User: How can a nanobody grip a surface where acidic side chains, costly to strip of water, sit among greasy ones? The target is a eukaryotic 2Fe-2S ferredoxin-type domain-containing protein.

Target: MRLAVRRLLAVRRAAPRTLRCSARALSDKVSFTFVEEGEEVPVAVEHGKTLLEAAHANEVDLEGACDGSLACSTCHLILEQELYDQLPPPEEEELDMLDLAFGLTDTSRLGCQLKVGPEFEGAKFTLPGPDT

Starting nanobody: QVQLVESGGGLVQAGGSLRLSCGASGTIYIIHVMGWYRQASGKQRELVASIYLGGRIRYADSVKGRFTISRDNAKNTVYLQMNSLKPEDTAVYYCKALLAVDRRGTYYWGQGTQVTVSS

The two are predicted to dock like this:
């Protein structure tokens, strides 16, 4: 019968469609997007990784010159306002280093200070443009 | 090498005032952030105030309205005017400065100056 059980398999497979949505909601990976010079780069990243680590693992050219040691501003990312407001505010040292950033905005954060969590699902993180 | 030298500490009665100064020497680079931290005996060092090159200022909640930070960029000097002093303000006050080159930053600390506020 093509429609009964096969409809679930033909529409796709494995667990019933409704249960696959639930199983995906239980994943320890979070799906979000880097925006690099206007191009969207979707990624799926484990909870607890920093955005700097996520960018490097997915060949997104986020510099990160200090390798996350909070001694530079080169992992600067621009967040959407709603996510920015949900996150704990940046601590003093992050604010200090952000002051060095080119293209600083009101929703700027340092990618090495942001750990992937469920609130990042579907979010966009924009890399600032060149400093020329 | 960059050196930070604090001055202006001392003993003062509660309700009194002190003005701290911190001068930076040994650098040809612009200092981006200058600030004051304090550490009371047995406690962690905490931010008191910081001032950014563009003039933005941050204060700890405990000092807002009583302390004023300012800077003289030409002299690489930061000041902390401390008014309405309380015994709880007793601490060693440290100057901190952030130098930056090519968006990389390095912090420097002074040796500290004692502020004691008596009842």
């Amino acid at each position: 019968m093509r429609l009964a059980v096969r409809r679930l398999l033909a529409v796709r497979r494995a667990a019933p469609r409704t249960l696959r949505c639930s199983a995906r909601a239980l994943s320890d990976k979070v799906s979000f997007t880097f925006v690099e010079e206007g191009e969207e780069v979707p990624v799926a990243v484990e909870h607890g990784k920093t955005l700097l680590e996520a960018a490097h693992a997915n060949e997104v050219d986020l510099e990160g010159a200090c390798d996350g040691s909070l001694a530079c501003s080169t992992c600067h990312l621009i967040l959407e306002q709603e996510l920015y407001d949900q996150l704990p505010p940046p601590e003093e040292e992050e604010l200090d280093m952000l002051d060095l950033a080119f293209g600083l905005t009101d929703t700027s954060r340092l990618g090495c200070q942001l750990k992937v969590g469920p609130e990042f699902e579907g979010a966009k993180f924009t890399l600032p443009g060149p400093d020329t | 090498q960059v050196q930070l030298v604090e001055s202006g500490g001392g003993l003062v009665q509660a309700g009194g005032s002190l003005r701290l100064s911190c001068g930076a020497s040994g650098t040809i680079y612009i200092i981006h952030v200058m600030g004051w931290y304090r550490q009371a005996s047995g406690k962690q060092r905490e931010l008191v105030a910081s001032i950014y090159l563009g003039g933005r200022i941050r204060y700890a909640d405990s000092v807002k309205g009583r302390f004023t930070i300012s800077r003289d960029n030409a002299k690489n000097t930061v000041y902390l005017q401390m008014n309405s002093l309380k015994p709880e303000d007793t601490a060693v006050y440290y100057c901190k400065a952030l130098l930056a080159v090519d968006r990389r930053g390095t912090y420097y600390w002074g040796q500290g100056t004692q502020v004691t506020v008596s009842s």

Advisor: Buried carboxylates generally need hydrogen bonds or opposite charges, while greasy groups need cover. Here the target presents helical E92, D96, M97, D99 and L100, with loops nearby. Numbering runs sequentially along each chain, without an antibody scheme. All structures and outcomes here are computed by prediction, with nothing measured in a lab.

User: The first trial is H32→Y + R58→K. Binder H32, in CDR1, hydrogen-bonds to target D99 and touches L100; R58, in CDR2, lies against target E92 and L95.

Advisor: The pair is predicted to weaken binding greatly, so the starting design remains the parent, our running best. No reliable pose emerges. Tyrosine may be too bulky, but either swap could be responsible.

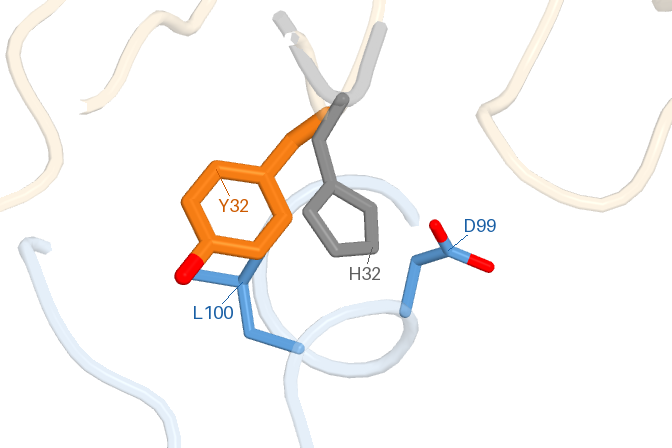
H32→Y laid onto the parent's pose by target D99 and L100, with old side chains gray, new ones orange and target residues blue. Each close-up shows one of several predicted models, with close polar atoms joined by dashes; the description keeps to bonds found in a majority of the models.

User: What about V33→L + Y52→H? Binder V33 touches target D96; Y52, in CDR2, hydrogen-bonds to D96 and leans on D99.

Advisor: Predicted binding is essentially unchanged, and the parent stays. Leucine still meets target D96, while histidine keeps only the D99 contact. That hydrogen bond seems dispensable here, unless leucine compensates.

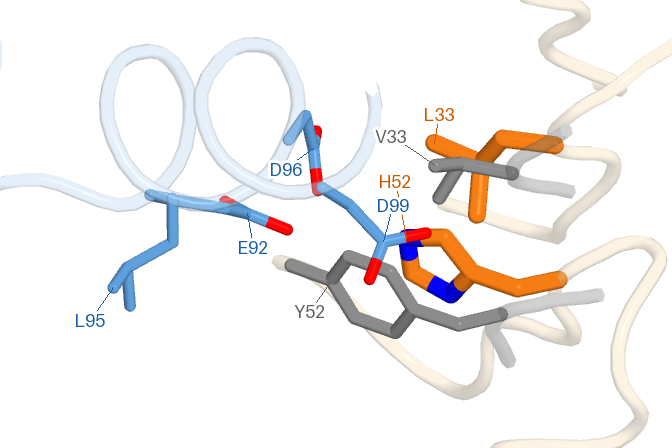
Y52→H and V33→L near target E92, L95, D96 and D99.

User: Next is K96→R + A100→Q, in CDR3. Binder K96 only grazes target E92 and E93, and A100 rests against target L100.

Advisor: This is predicted to strengthen binding and becomes the parent. Arginine forms salt bridges with target E92 and D96, and glutamine retains the L100 contact, though binder R56 loses its bridge to target D99. Arginine's broad charged group probably spans the acids better, but its effect isn't isolated.

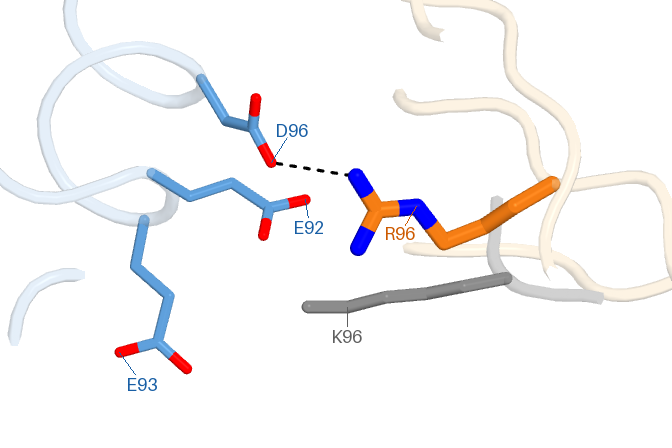
K96→R beside target E92, E93 and D96.

User: And R96→I + Y107→F? Binder R96 holds those bridges; Y107, in CDR3, hydrogen-bonds to target D96 and touches M97.

Advisor: The swaps are predicted to weaken binding severely and are dropped. The pose is uncertain, but both remove polar partners of target D96, plausibly leaving its charge unsatisfied.

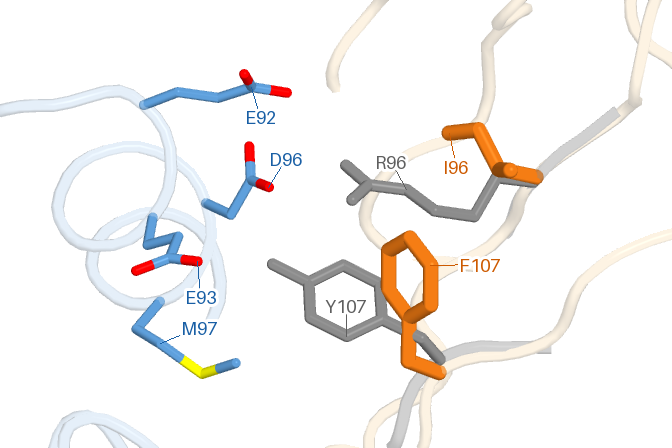
Y107→F and R96→I laid onto the parent's pose by target E92, E93, D96 and M97.

User: Now R96→Y + R103→N. Binder R96 pairs with target E92 and D96, and R103, in CDR3, with target E63.

Advisor: Binding is predicted to weaken sharply, so the parent stands. Tyrosine hydrogen-bonds to target D96 and asparagine to E63, while binder H32 loses contacts with target D99. Neutral hydrogen bonds may be poor substitutes for the salt bridges.

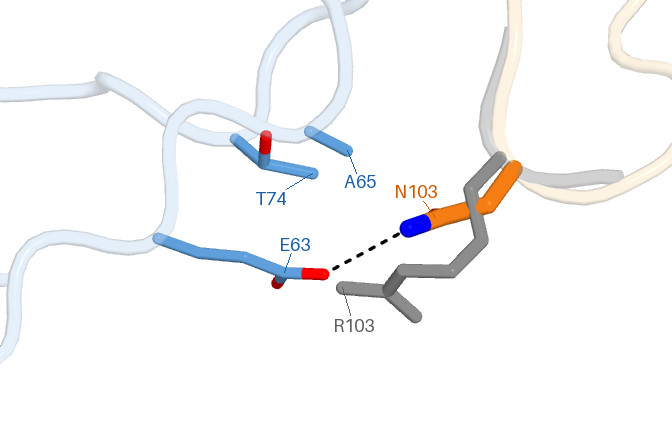
R103→N near target E63, A65 and T74.

User: What of H32→K + L53→H? Binder H32 touches target L100 and hydrogen-bonds to D99, including its backbone; L53, in CDR2, bonds to D99 through backbone.

Advisor: They are predicted to weaken binding substantially and are discarded. With no dependable pose, the cause is unclear; positive charge alone may not replace histidine's shape.

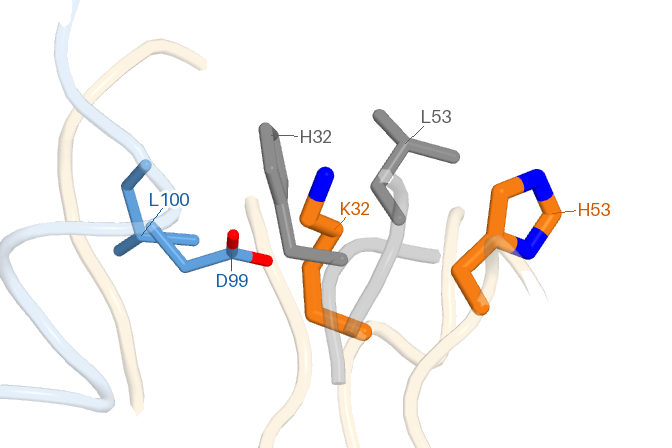
H32→K and L53→H near target D99 and L100.

User: Then Y29→D + R103→Y. Binder Y29, in CDR1, has no lasting target contact; R103 bridges to target E63.

Advisor: Together they are predicted to strengthen binding, giving a new parent. Aspartate stays off the target, while tyrosine settles against target A65 and C66. Covering the loop with a ring may outweigh the lost bridge, although binder D29 could contribute indirectly.

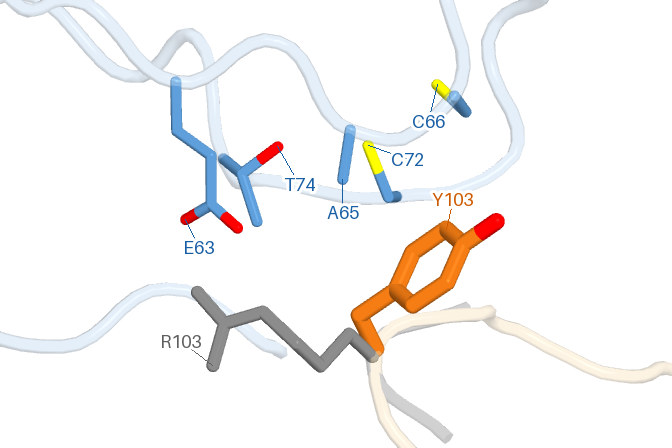
R103→Y among target E63, A65, C66, C72 and T74.

User: How about L53→I + L99→E? Binder L53 now just brushes target D99, and L99, in CDR3, makes no consistent contact.

Advisor: These are predicted to strengthen binding, and both carry forward. Neither new residue steadily touches the target, so direct contacts don't explain the gain. Elsewhere, binder R56 regains target D99, binder R96 adds target E93, and binder Y103 leaves target A65 and C66.

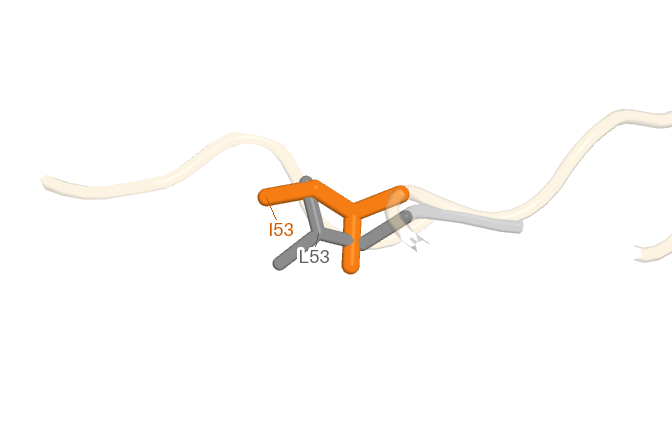
L53→I with the old binder laid onto the new pose and no target residue close enough to draw.

User: Consider Y52→S + R96→Y. Binder Y52 hydrogen-bonds to target D96 and touches D99; R96 bridges target E92, E93 and D96.

Advisor: This trial is predicted to weaken binding drastically and is set aside. No convincing arrangement appears. Losing the charge amid the acids is a likely cause, and serine's short reach may add to it.

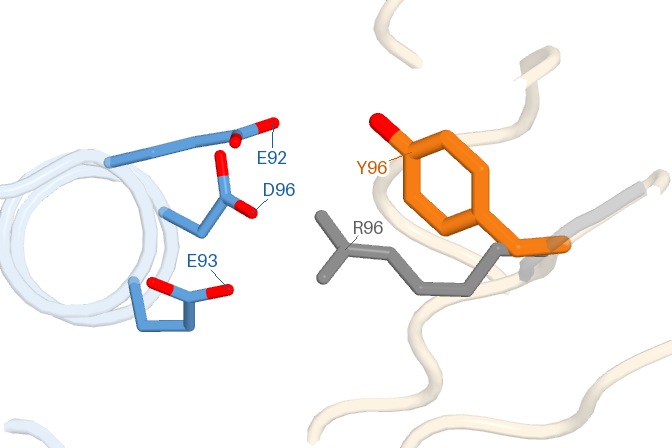
R96→Y laid onto the parent's pose by target E92, E93 and D96.

User: And R96→S + R104→L? Binder R96 sits among those same acids; R104, in CDR3, lies against target A65 and hydrogen-bonds to its backbone.

Advisor: The combination is predicted to weaken binding greatly, leaving the parent in place. Its placement is unresolved. Serine lacks the charge and leucine's side chain cannot hydrogen-bond, so either loss could matter.

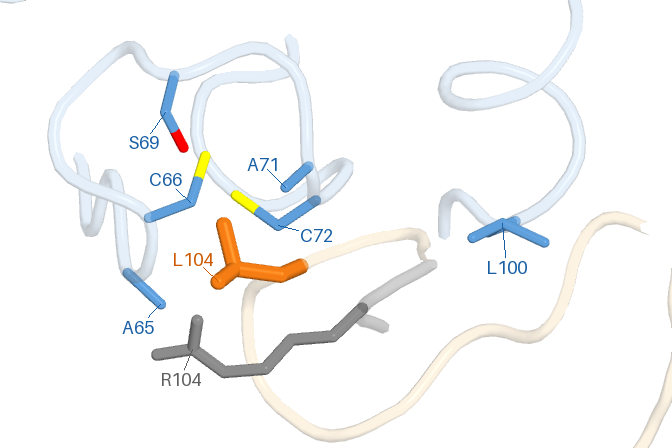
R104→L laid onto the parent's pose by target A65, C66, S69, A71, C72 and L100.

User: Next, Y52→R + Y103→K. Binder Y52 meets target D96 and D99. Y103 now touches target T74 and F102, hydrogen-bonds to D131, and pairs backbones with S73.

Advisor: They are predicted to weaken binding and aren't kept. Arginine bridges target D96 and D99, and lysine bridges D131, but the F102 contact disappears, as does binder H32's hydrogen bond to target D99. Extra salt bridges apparently don't repay what the rings provide.

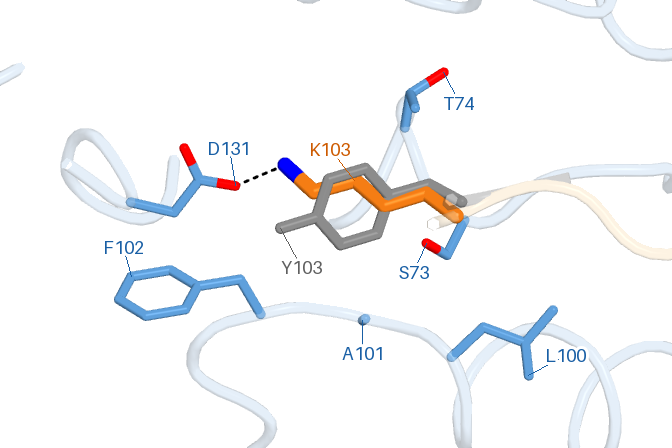
Y103→K near target S73, T74, L100, A101, F102 and D131.

User: What about R96→K + Q100→R? Binder R96 engages target E92, E93 and D96, while Q100 rests on target L100.

Advisor: Here binding is predicted to weaken, and the parent holds. Lysine bridges only target E93, while the new arginine touches target L100 and hydrogen-bonds to its backbone. With charge preserved at binder position 96, the result suggests that arginine's shape matters too.

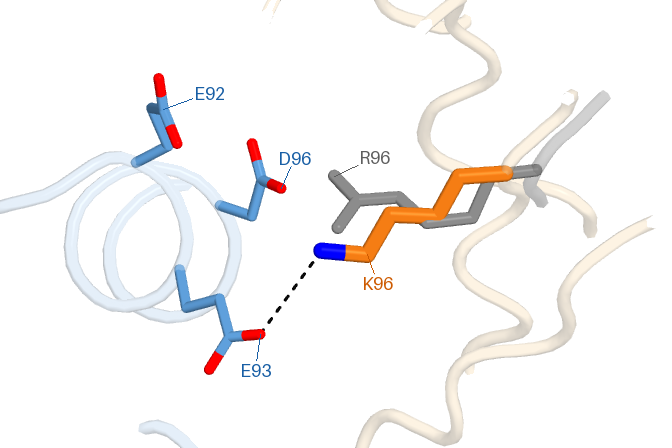
R96→K beside target E92, E93 and D96.

User: Then H32→N + L98→V. Binder H32 hydrogen-bonds to target D99 and touches L100; L98, in CDR3, covers target D96 and M97.

Advisor: These are predicted to weaken binding markedly and are abandoned. The pose is too uncertain to read, but both side chains shrink, perhaps leaving gaps against the helix.

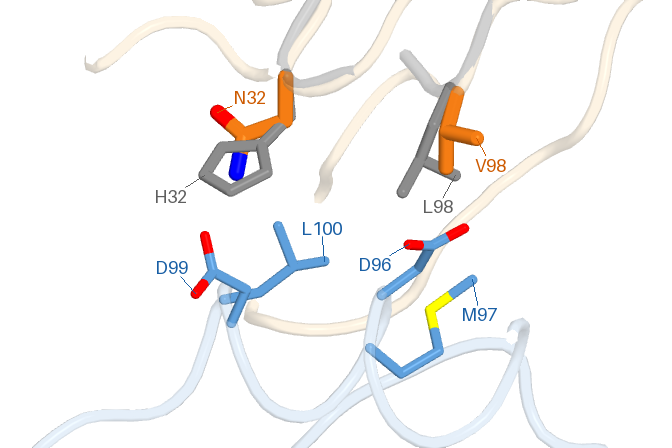
H32→N and L98→V laid onto the parent's pose by target D96, M97, D99 and L100.

User: And Y103→R + R104→D? Binder Y103 contacts target S73, T74, F102 and D131; R104 holds the backbone of target A65.

Advisor: The pair is predicted to weaken binding, so the parent remains. Arginine recovers target E63 but gives up F102 and D131. Aspartate loses target A65 and only skims A71, C72 and L100; it is probably too short, and unable to donate the hydrogen bond.

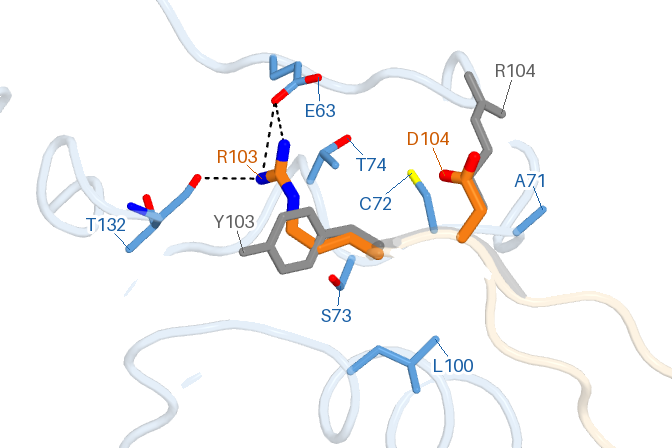
Y103→R and R104→D near target E63, A71, C72, S73, T74, L100 and T132.

User: What happens with H32→Q + R56→I? Binder H32 hydrogen-bonds to target D99 and touches L100; R56, in CDR2, forms a salt bridge with D99.

Advisor: This is predicted to weaken binding heavily and is dropped, with no trustworthy pose. Both swaps disturb partners of target D99, which may explain the loss.

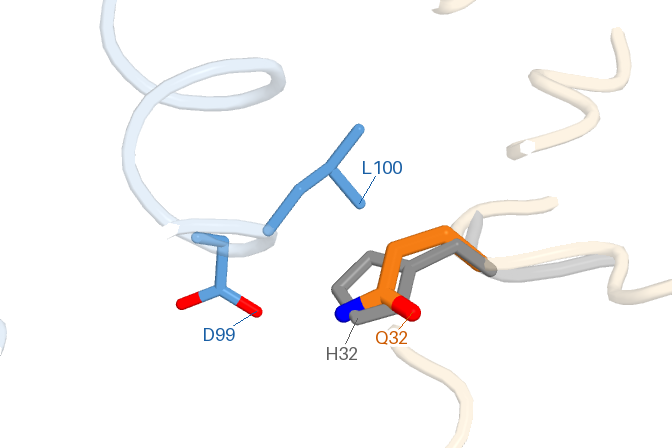
H32→Q laid onto the parent's pose by target D99 and L100.

User: Which design comes out best, and what does this target want?

Advisor: The best carries Y29→D + L53→I + K96→R + L99→E + A100→Q + R103→Y. It has a confidently modelled interface and is predicted to bind far more strongly than the start.

Final nanobody: QVQLVESGGGLVQAGGSLRLSCGASGTIDIIHVMGWYRQASGKQRELVASIYIGGRIRYADSVKGRFTISRDNAKNTVYLQMNSLKPEDTAVYYCRALEQVDYRGTYYWGQGTQVTVSS

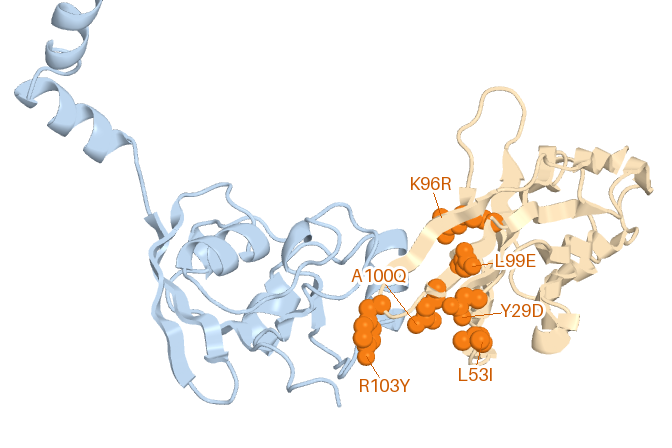
The final complex, with the target pale blue, the binder pale orange and side chains that differ from the start as orange spheres.

The predictions favor well-placed partners for the acidic helix. Binder R96 spans target E92, E93 and D96, with binder R58 and framework Y37 also at E92. Binder Y52 and Y107 hydrogen-bond to target D96, and binder H32 and R56 serve target D99. Greasy patches suit close cover: binder L98 on target M97, and binder Q100 on target L100.

At the loops, they favor aromatic binder Y103 by target F102 and D131, binder R104 donating to target A65's backbone, and binder G105 pairing backbones with target A71.

They argue against replacing binder H32 or R96, removing polar partners from the acids, or trading rings for charges just to add salt bridges. Because every trial pairs swaps, each position's share remains an inference.